Scientist: How does a small helical binder cover exposed nonpolar side chains while also satisfying the charged groups and backbone around them? That is the problem at this site on Vrn3, a flowering-plant protein.

The target sequence is MAGRDRDPLVVGRVVGDVLDPFVRTTNLRATFGNRTVSNGCELKPSMVAQQPRVEVGGNEMRTFYTLVMVDPDAPSPSDPNLREYLHWLVTDIPGTTGASFGQEVMCYESPRPTMGIHRFVLVLFQQLGRQTVYAPGWRQNFNTRDFAELYNLGPPVAAVYFNCQREAGSGGRRMYN

The starting minibinder is PLTLASLTPSERRIYDDAKRELYGLFRQVKRAEARAAGRGEAYEGDPEVEAAWLREFNELYDEEWFLNYVATKLRKMQ

Predicted complex (target, then binder):
């Protein structure tokens, strides 16, 4: 019972830096290759180079969901002046299905952290109905809370995050030749 | 913007495959709902029920839905 109140999203400061406190009401499952994301797990950039399979819960396909993936630690956790960096935005996802059936508004951009350990947060919102969402002009300085308010998405219904950092030997040696 | 009339044969295949797959999932959900309500046997193979489910599906997932899906897939294939 001692660990029952320790929400990994609170411990990881995803609640705080990206989201307000919320109640999880819907299943969200993201799988990169054969690795299912668990909160706070570390995944290498090579493992997350391509978009994950994302499964969305719910009980009926008349309900639609929005998936947001952001990096609140861009370009580095010590000076996150691009917070948040939008990596993926998929809307109109039918309940009980997955992101592959959604409308991809911003295509998946691979995590490529260069400094520090970054959190990559996937947030799921339940839509009031089908809606047109316009792509933001830029990925940097995205605000998940403001986006949810703009499109009347309400509080998150699920979230999961993983940590990612530069792989050994992949960083500065590859900048320029 | 894409229209149904403007799709190439390969784009039309993407459209048709997506519709078939999504309807398959939709039908599975509707059958599970009917079984939970105790009506599964009465619903199996009933042409009026199948027609009603297809009408509901087509209202939720209209032509615009699938054209947007095709547009998304084309962007990824570039």
């Amino acid at each position: 019972m001692a660990g029952r109140d320790r929400d990994p999203l609170v411990v990881g400061r995803v609640v705080g830096d990206v989201l307000d406190p919320f109640v999880r009401t819907t299943n969200l499952r993201a799988t990169f290759g054969n690795r299912t994301v668990s909160n706070g797990c570390e995944l290498k950039p090579s493992m997350v180079a391509q978009q994950p399979r994302v499964e969305v819960g719910g009980n009926e396909m008349r309900t639609f969901y929005t998936l947001v993936m952001v990096d609140p630690d861009a370009p580095s956790p010590s000076d996150p002046n691009l917070r948040e960096y939008l990596h993926w935005l998929v809307t109109d996802i039918p309940g009980t299905t997955g992101a592959s059936f959604g409308q991809e508004v911003m295509c998946y951009e691979s995590p490529r952290p260069t400094m520090g350990i970054h959190r990559f947060v996937l947030v799921l919102f339940q839509q009031l109905g089908r809606q047109t969402v316009y792509a933001p002009g830029w990925r940097q300085n995205f605000n998940t809370r403001d986006f949810a308010e703009l499109y009347n998405l309400g509080p998150p219904v699920a979230a999961v995050y993983f940590n990612c950092q530069r792989e050994a030997g992949s960083g500065g040696r590859r900048m320029y030749n | 913007p894409l229209t149904l009339a403007s799709l190439t044969p390969s784009e039309r295949r993407i459209y048709d495959d997506a519709k078939r797959e999504l309807y398959g999932l939709f039908r599975q959900v509707k059958r599970a709902e009917a079984r939970a309500a105790g009506r599964g046997e009465a619903y199996e193979g009933d042409p009026e029920v199948e027609a009603a489910w297809l009408r509901e599906f087509n209202e939720l997932y209209d032509e615009e839905w699938f054209l947007n899906y095709v547009a998304t897939k084309l962007r990824k294939m570039q």

Colleague: All the structures and binding effects here are computed predictions, not experimental measurements.

Scientist: What happens with E56Y, in the binder's third helix?

Colleague: It is predicted to weaken binding. Glu56 forms a salt bridge with target Arg62, and a neutral tyrosine cannot supply that charge. The variant has no reliable modelled pose, so blaming the lost pairing is an inference.

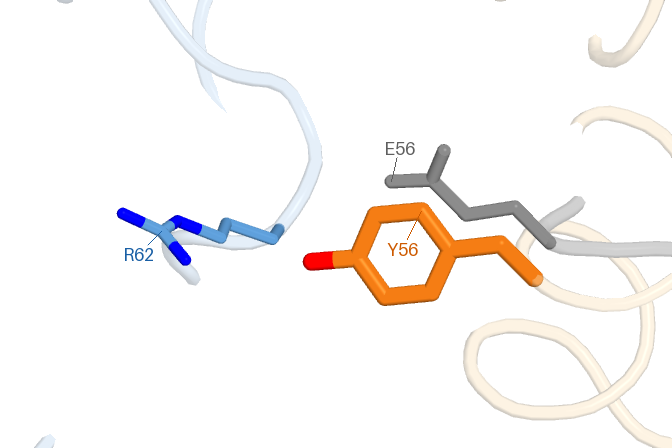
E56Y beside target Arg62, with the old side chain gray, the new one orange and target residues blue. Each close-up shows one of several predicted models, with close polar atoms joined by dashes; some don't hold up in repeat predictions, and the text doesn't count them.

Scientist: And Y61F, in the loop after that helix?

Colleague: Computed binding goes down sharply. Tyr61 hydrogen-bonds to the backbone of target Met61 and rests against target Met61, Phe64 and Pro94. Phenylalanine keeps the ring and lacks only the hydroxyl, which suggests that the hydrogen bond matters, though the variant's placement is uncertain.

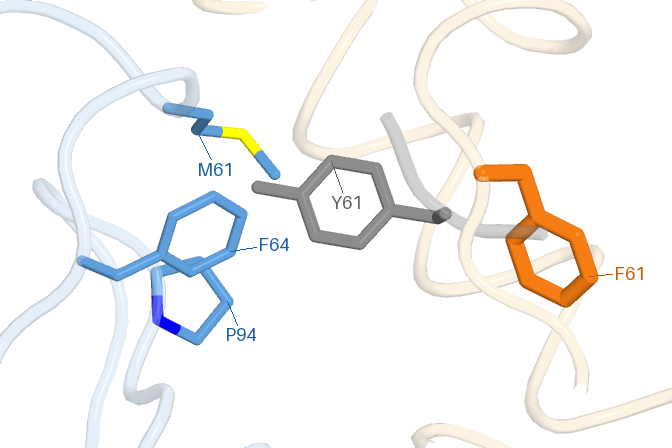
Y61F laid onto the earlier design's pose, with target Met61, Phe64 and Pro94.

Scientist: What about its loop neighbor, with D62Y?

Colleague: That is disfavored by the calculation. Asp62 pairs its negative charge with target Arg130. Tyrosine can stack on arginine in principle, but no dependable pose emerges, and the ring probably fails to make up for the salt bridge.

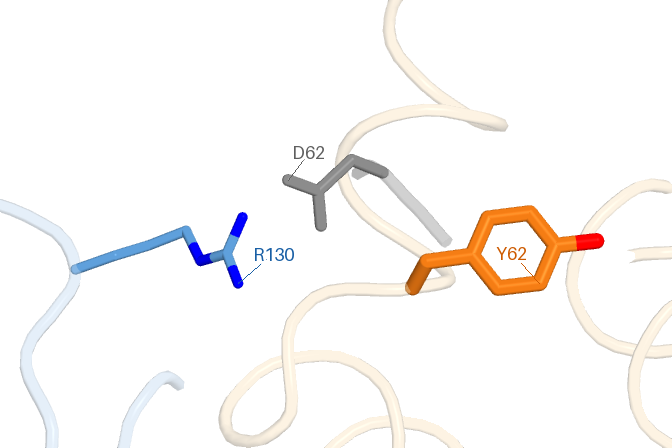
D62Y superimposed on the earlier design's pose, with target Arg130.

Scientist: How does Y61V fare?

Colleague: It is predicted to bind far more weakly, and its new contacts cannot be assigned. Valine is short and branched, so it likely gives up both the hydrogen bond to target Met61 and the reach toward target Phe64 and Pro94.

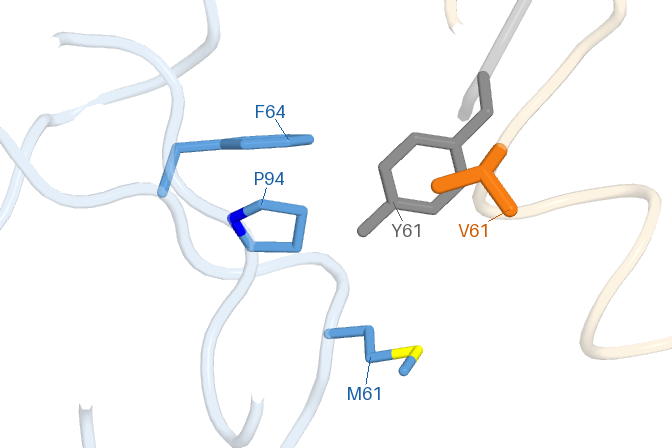
Y61V with target Met61, Phe64 and Pro94.

Scientist: In the fourth helix, what does W65K do?

Colleague: It is strongly disfavored by the calculation. Trp65 lies against target Phe64, Asp92, Pro94 and Arg130. Lysine replaces that broad ring with a flexible, positive chain. Lost packing and repulsion from Arg130 are plausible causes, with no trustworthy pose to confirm either.

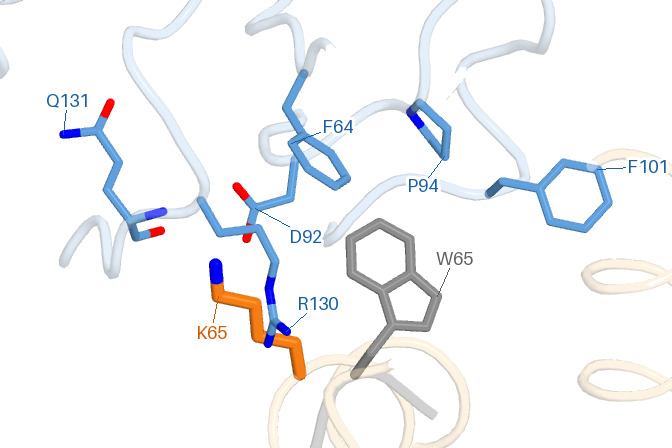
W65K laid onto the earlier design's pose, with target Phe64, Asp92, Pro94, Phe101, Arg130 and Gln131.

Scientist: And N68D, a turn farther along?

Colleague: Computed binding is about unchanged. Asn68 sits against target Gln103, whereas the similarly sized aspartate only grazes it, so that packing seems to contribute little. The replacement is not kept.

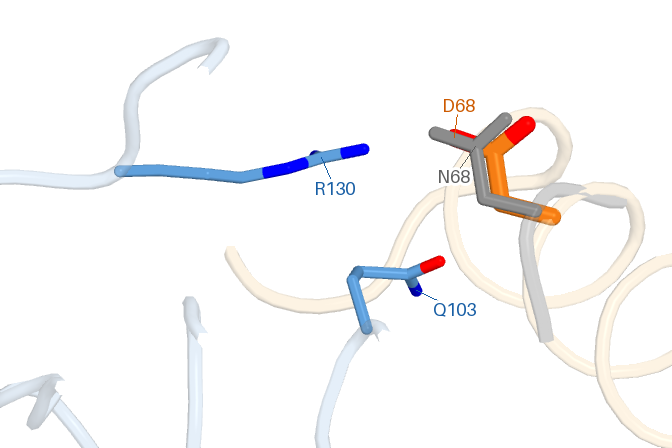
N68D with target Gln103 and Arg130.

Scientist: What comes of E21P, in the first helix?

Colleague: It is predicted to bind more weakly. Glu21 leans on target Phe101, and where the proline variant sits is unclear. Proline lacks the backbone amide hydrogen that a helix uses, so it may distort this helix as well as change the contact.

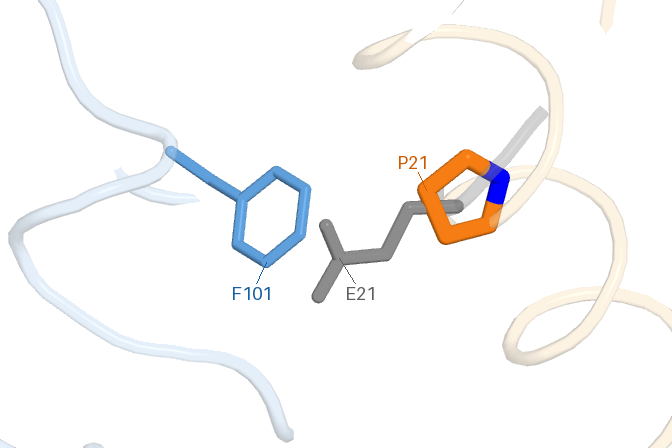
E21P with target Phe101.

Scientist: How about L60K, at the end of the third helix?

Colleague: Computed binding drops a long way. Leu60 packs against target Arg62, and its backbone hydrogen-bonds to target Arg130. The variant cannot be placed with confidence, but a positive lysine near those arginines would probably be repelled.

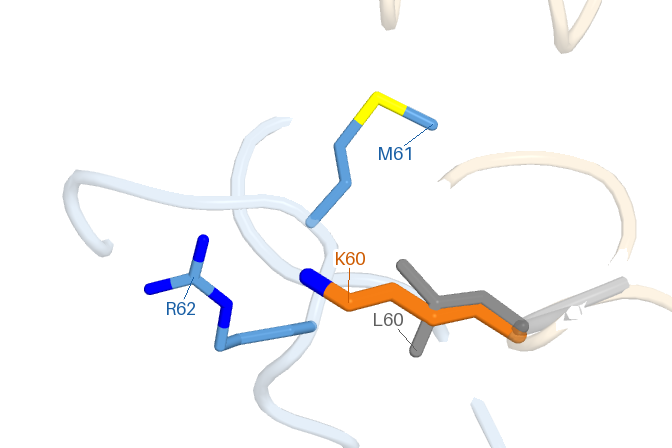
L60K overlaid on the earlier design's pose, with target Met61 and Arg62.

Scientist: Back in the loop, what does Y61H give?

Colleague: It is predicted to weaken binding greatly, leaving the pose unresolved. Histidine is aromatic and can hydrogen-bond, but it is shorter than tyrosine. Together with phenylalanine and valine, it suggests that this position needs a ring against target Phe64 and Pro94, plus a hydroxyl reaching the backbone of target Met61.

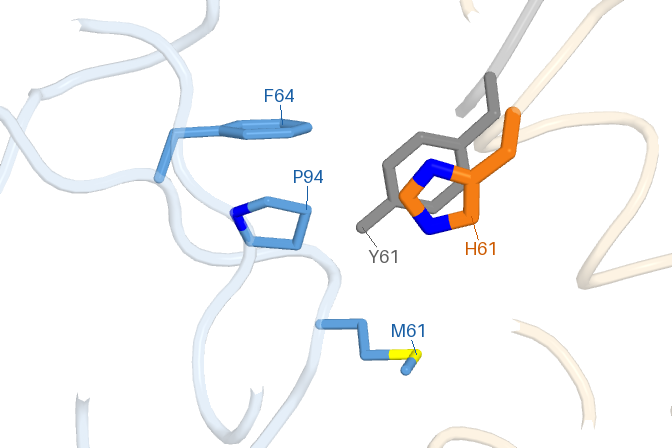
Y61H with target Met61, Phe64 and Pro94.

Scientist: And E56L, in the third helix?

Colleague: The calculation disfavors it heavily. Leucine, like tyrosine, cannot form the salt bridge with target Arg62, so both trials point to the value of the negative charge. Without a reliable pose, why leucine costs more is unexplained.

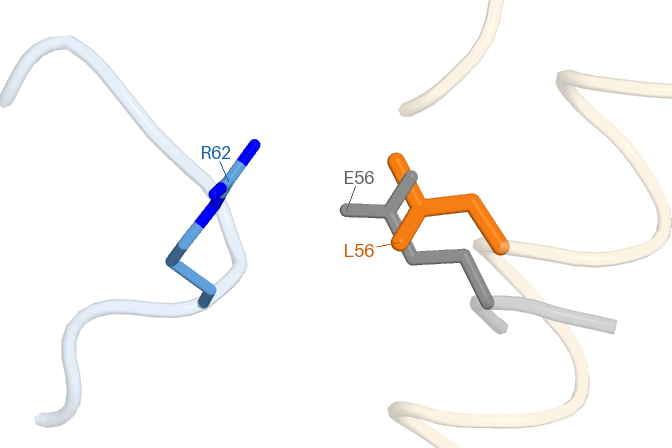
E56L with target Arg62.

Scientist: What happens with W65Y, in the fourth helix?

Colleague: It is predicted to bind far more tightly. Tyr65 stays against target Arg130, gives up tryptophan's packing with target Phe64, Asp92 and Pro94, and hydrogen-bonds to the backbone of target Phe101. Elsewhere, binder Arg75 gains a salt bridge with target Glu104. Given the lysine result, the likely advantage is an aromatic ring that also holds a polar group within reach of the backbone. This becomes the best design so far, and Tyr65 is carried forward.

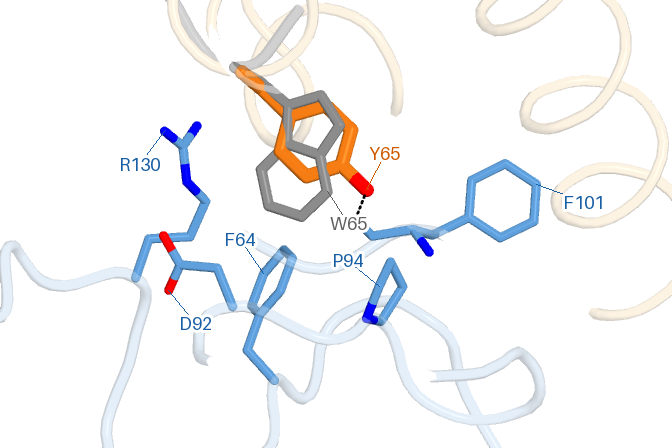
W65Y with target Phe64, Asp92, Pro94, Phe101 and Arg130.

Scientist: On that design, what does the adjacent replacement E64W do?

Colleague: Computed binding goes down steeply. Glu64 only brushes target Arg130, while Trp64 packs against it, and binder Thr72 gains contact with target Glu104. These added contacts do not explain the decline. Losing a negative charge near the arginine may contribute. Glu64 stays.

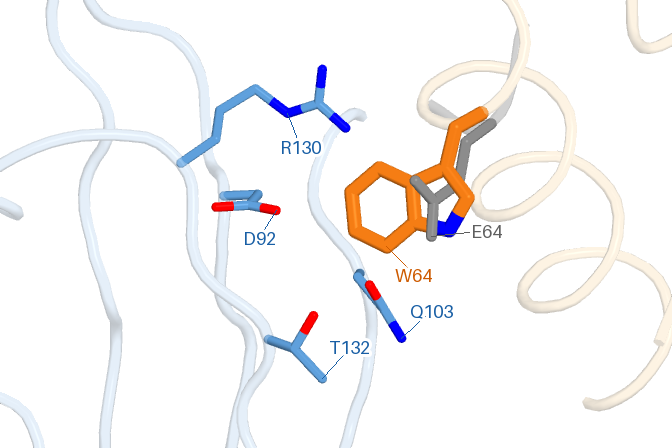
E64W with target Asp92, Gln103, Arg130 and Thr132.

Scientist: And K76Q, near the end of the fourth helix?

Colleague: It is predicted to strengthen binding. Lys76 has a hydrogen bond to target Gln51 and a salt bridge with target Glu104. Gln76 hydrogen-bonds to both, and binder Thr72 now packs against Glu104 and hydrogen-bonds to its backbone. The neutral amide may let the helix settle better along this target strand. Gln76 joins Tyr65 in the best design so far.

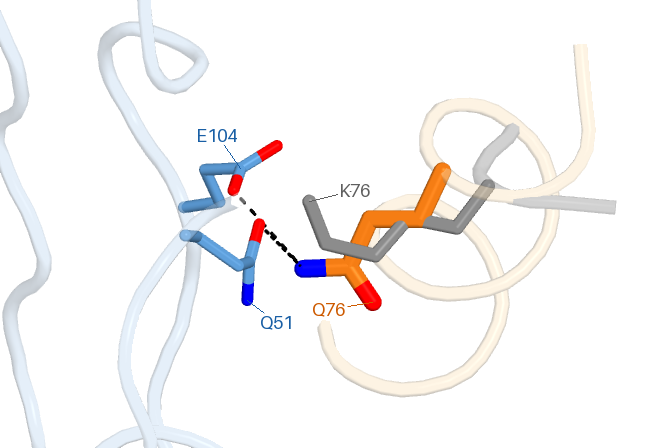
K76Q with target Gln51 and Glu104.

Scientist: What about K73N, a turn earlier?

Colleague: That variant is predicted to bind more weakly. In the best design so far, Lys73 hydrogen-bonds to the backbone of target Ser100. Asparagine makes no lasting contact with the target, probably because it is too short, so the lysine is retained.

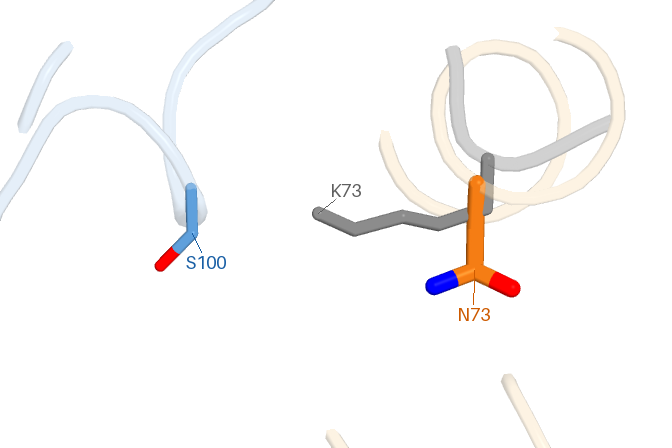
K73N with target Ser100.

Scientist: How does F26I, in the first helix, fare?

Colleague: It is strongly disfavored by the calculation. Phe26 rests on target Met61, and isoleucine touches both that residue and target Thr96. Binder Leu22 gains packing with target Pro94, and Tyr65 gains a hydrogen bond to the backbone of target Asp92. However, binder Leu25 loses contact with Met61, and Thr72 loses its hydrogen bond to the backbone of target Glu104. Exchanging a flat ring for a branched chain seems to shift the fit across the interface. Phe26 stays.

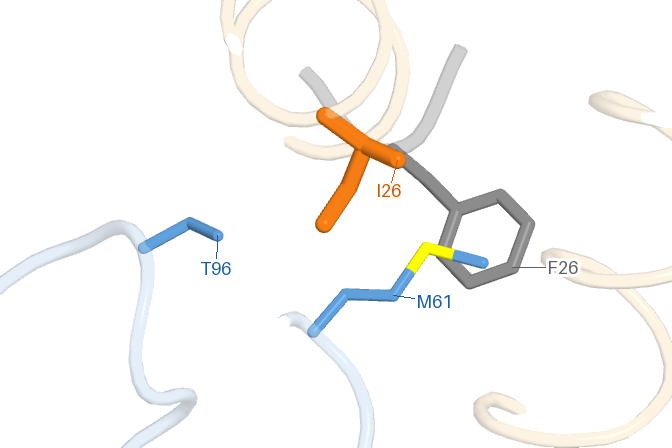
F26I with target Met61 and Thr96.

Scientist: Which design comes out best overall?

Colleague: The one carrying W65Y and K76Q. It is predicted to bind far more tightly than the start, and its interface is modelled with confidence.

Its sequence is PLTLASLTPSERRIYDDAKRELYGLFRQVKRAEARAAGRGEAYEGDPEVEAAWLREFNELYDEEYFLNYVATKLRQMQ

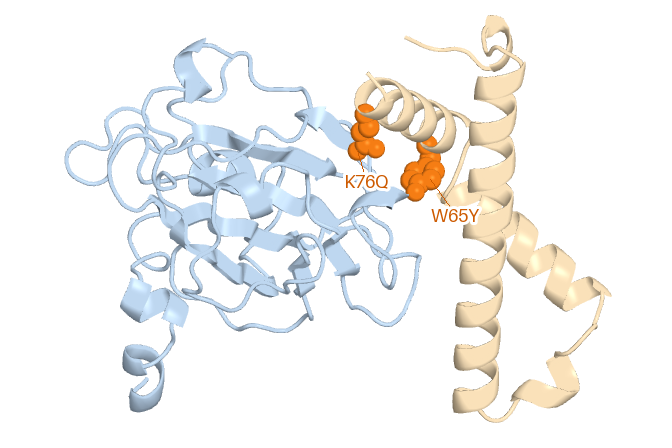
The whole final complex, with the target pale blue, the binder pale orange and the side chains from W65Y and K76Q as orange spheres.

Scientist: So what does this target want from a binder?

Colleague: The predictions favor nonpolar packing combined with polar groups that reach the target's backbone. On the binder, that means tyrosine at 61 and 65, with hydroxyls directed toward target Met61 and Phe101. They also favor phenylalanine at 26 against target Met61, leucine at 60 against target Arg62 and Phe64, and acidic residues at 56 and 62 opposite target Arg62 and Arg130. Farther along, they prefer a long lysine at 73 for target Ser100, and a neutral glutamine at 76 for target Gln51 and Glu104. Binder position 68 tolerates asparagine or aspartate.

The predictions disfavor removing the acids that pair with the arginines, placing lysine at 60 or 65, putting proline in the helix at 21, or substituting a partial mimic for Tyr61. They also disfavor tryptophan at 64 and isoleucine at 26, where new contacts come with much weaker computed binding.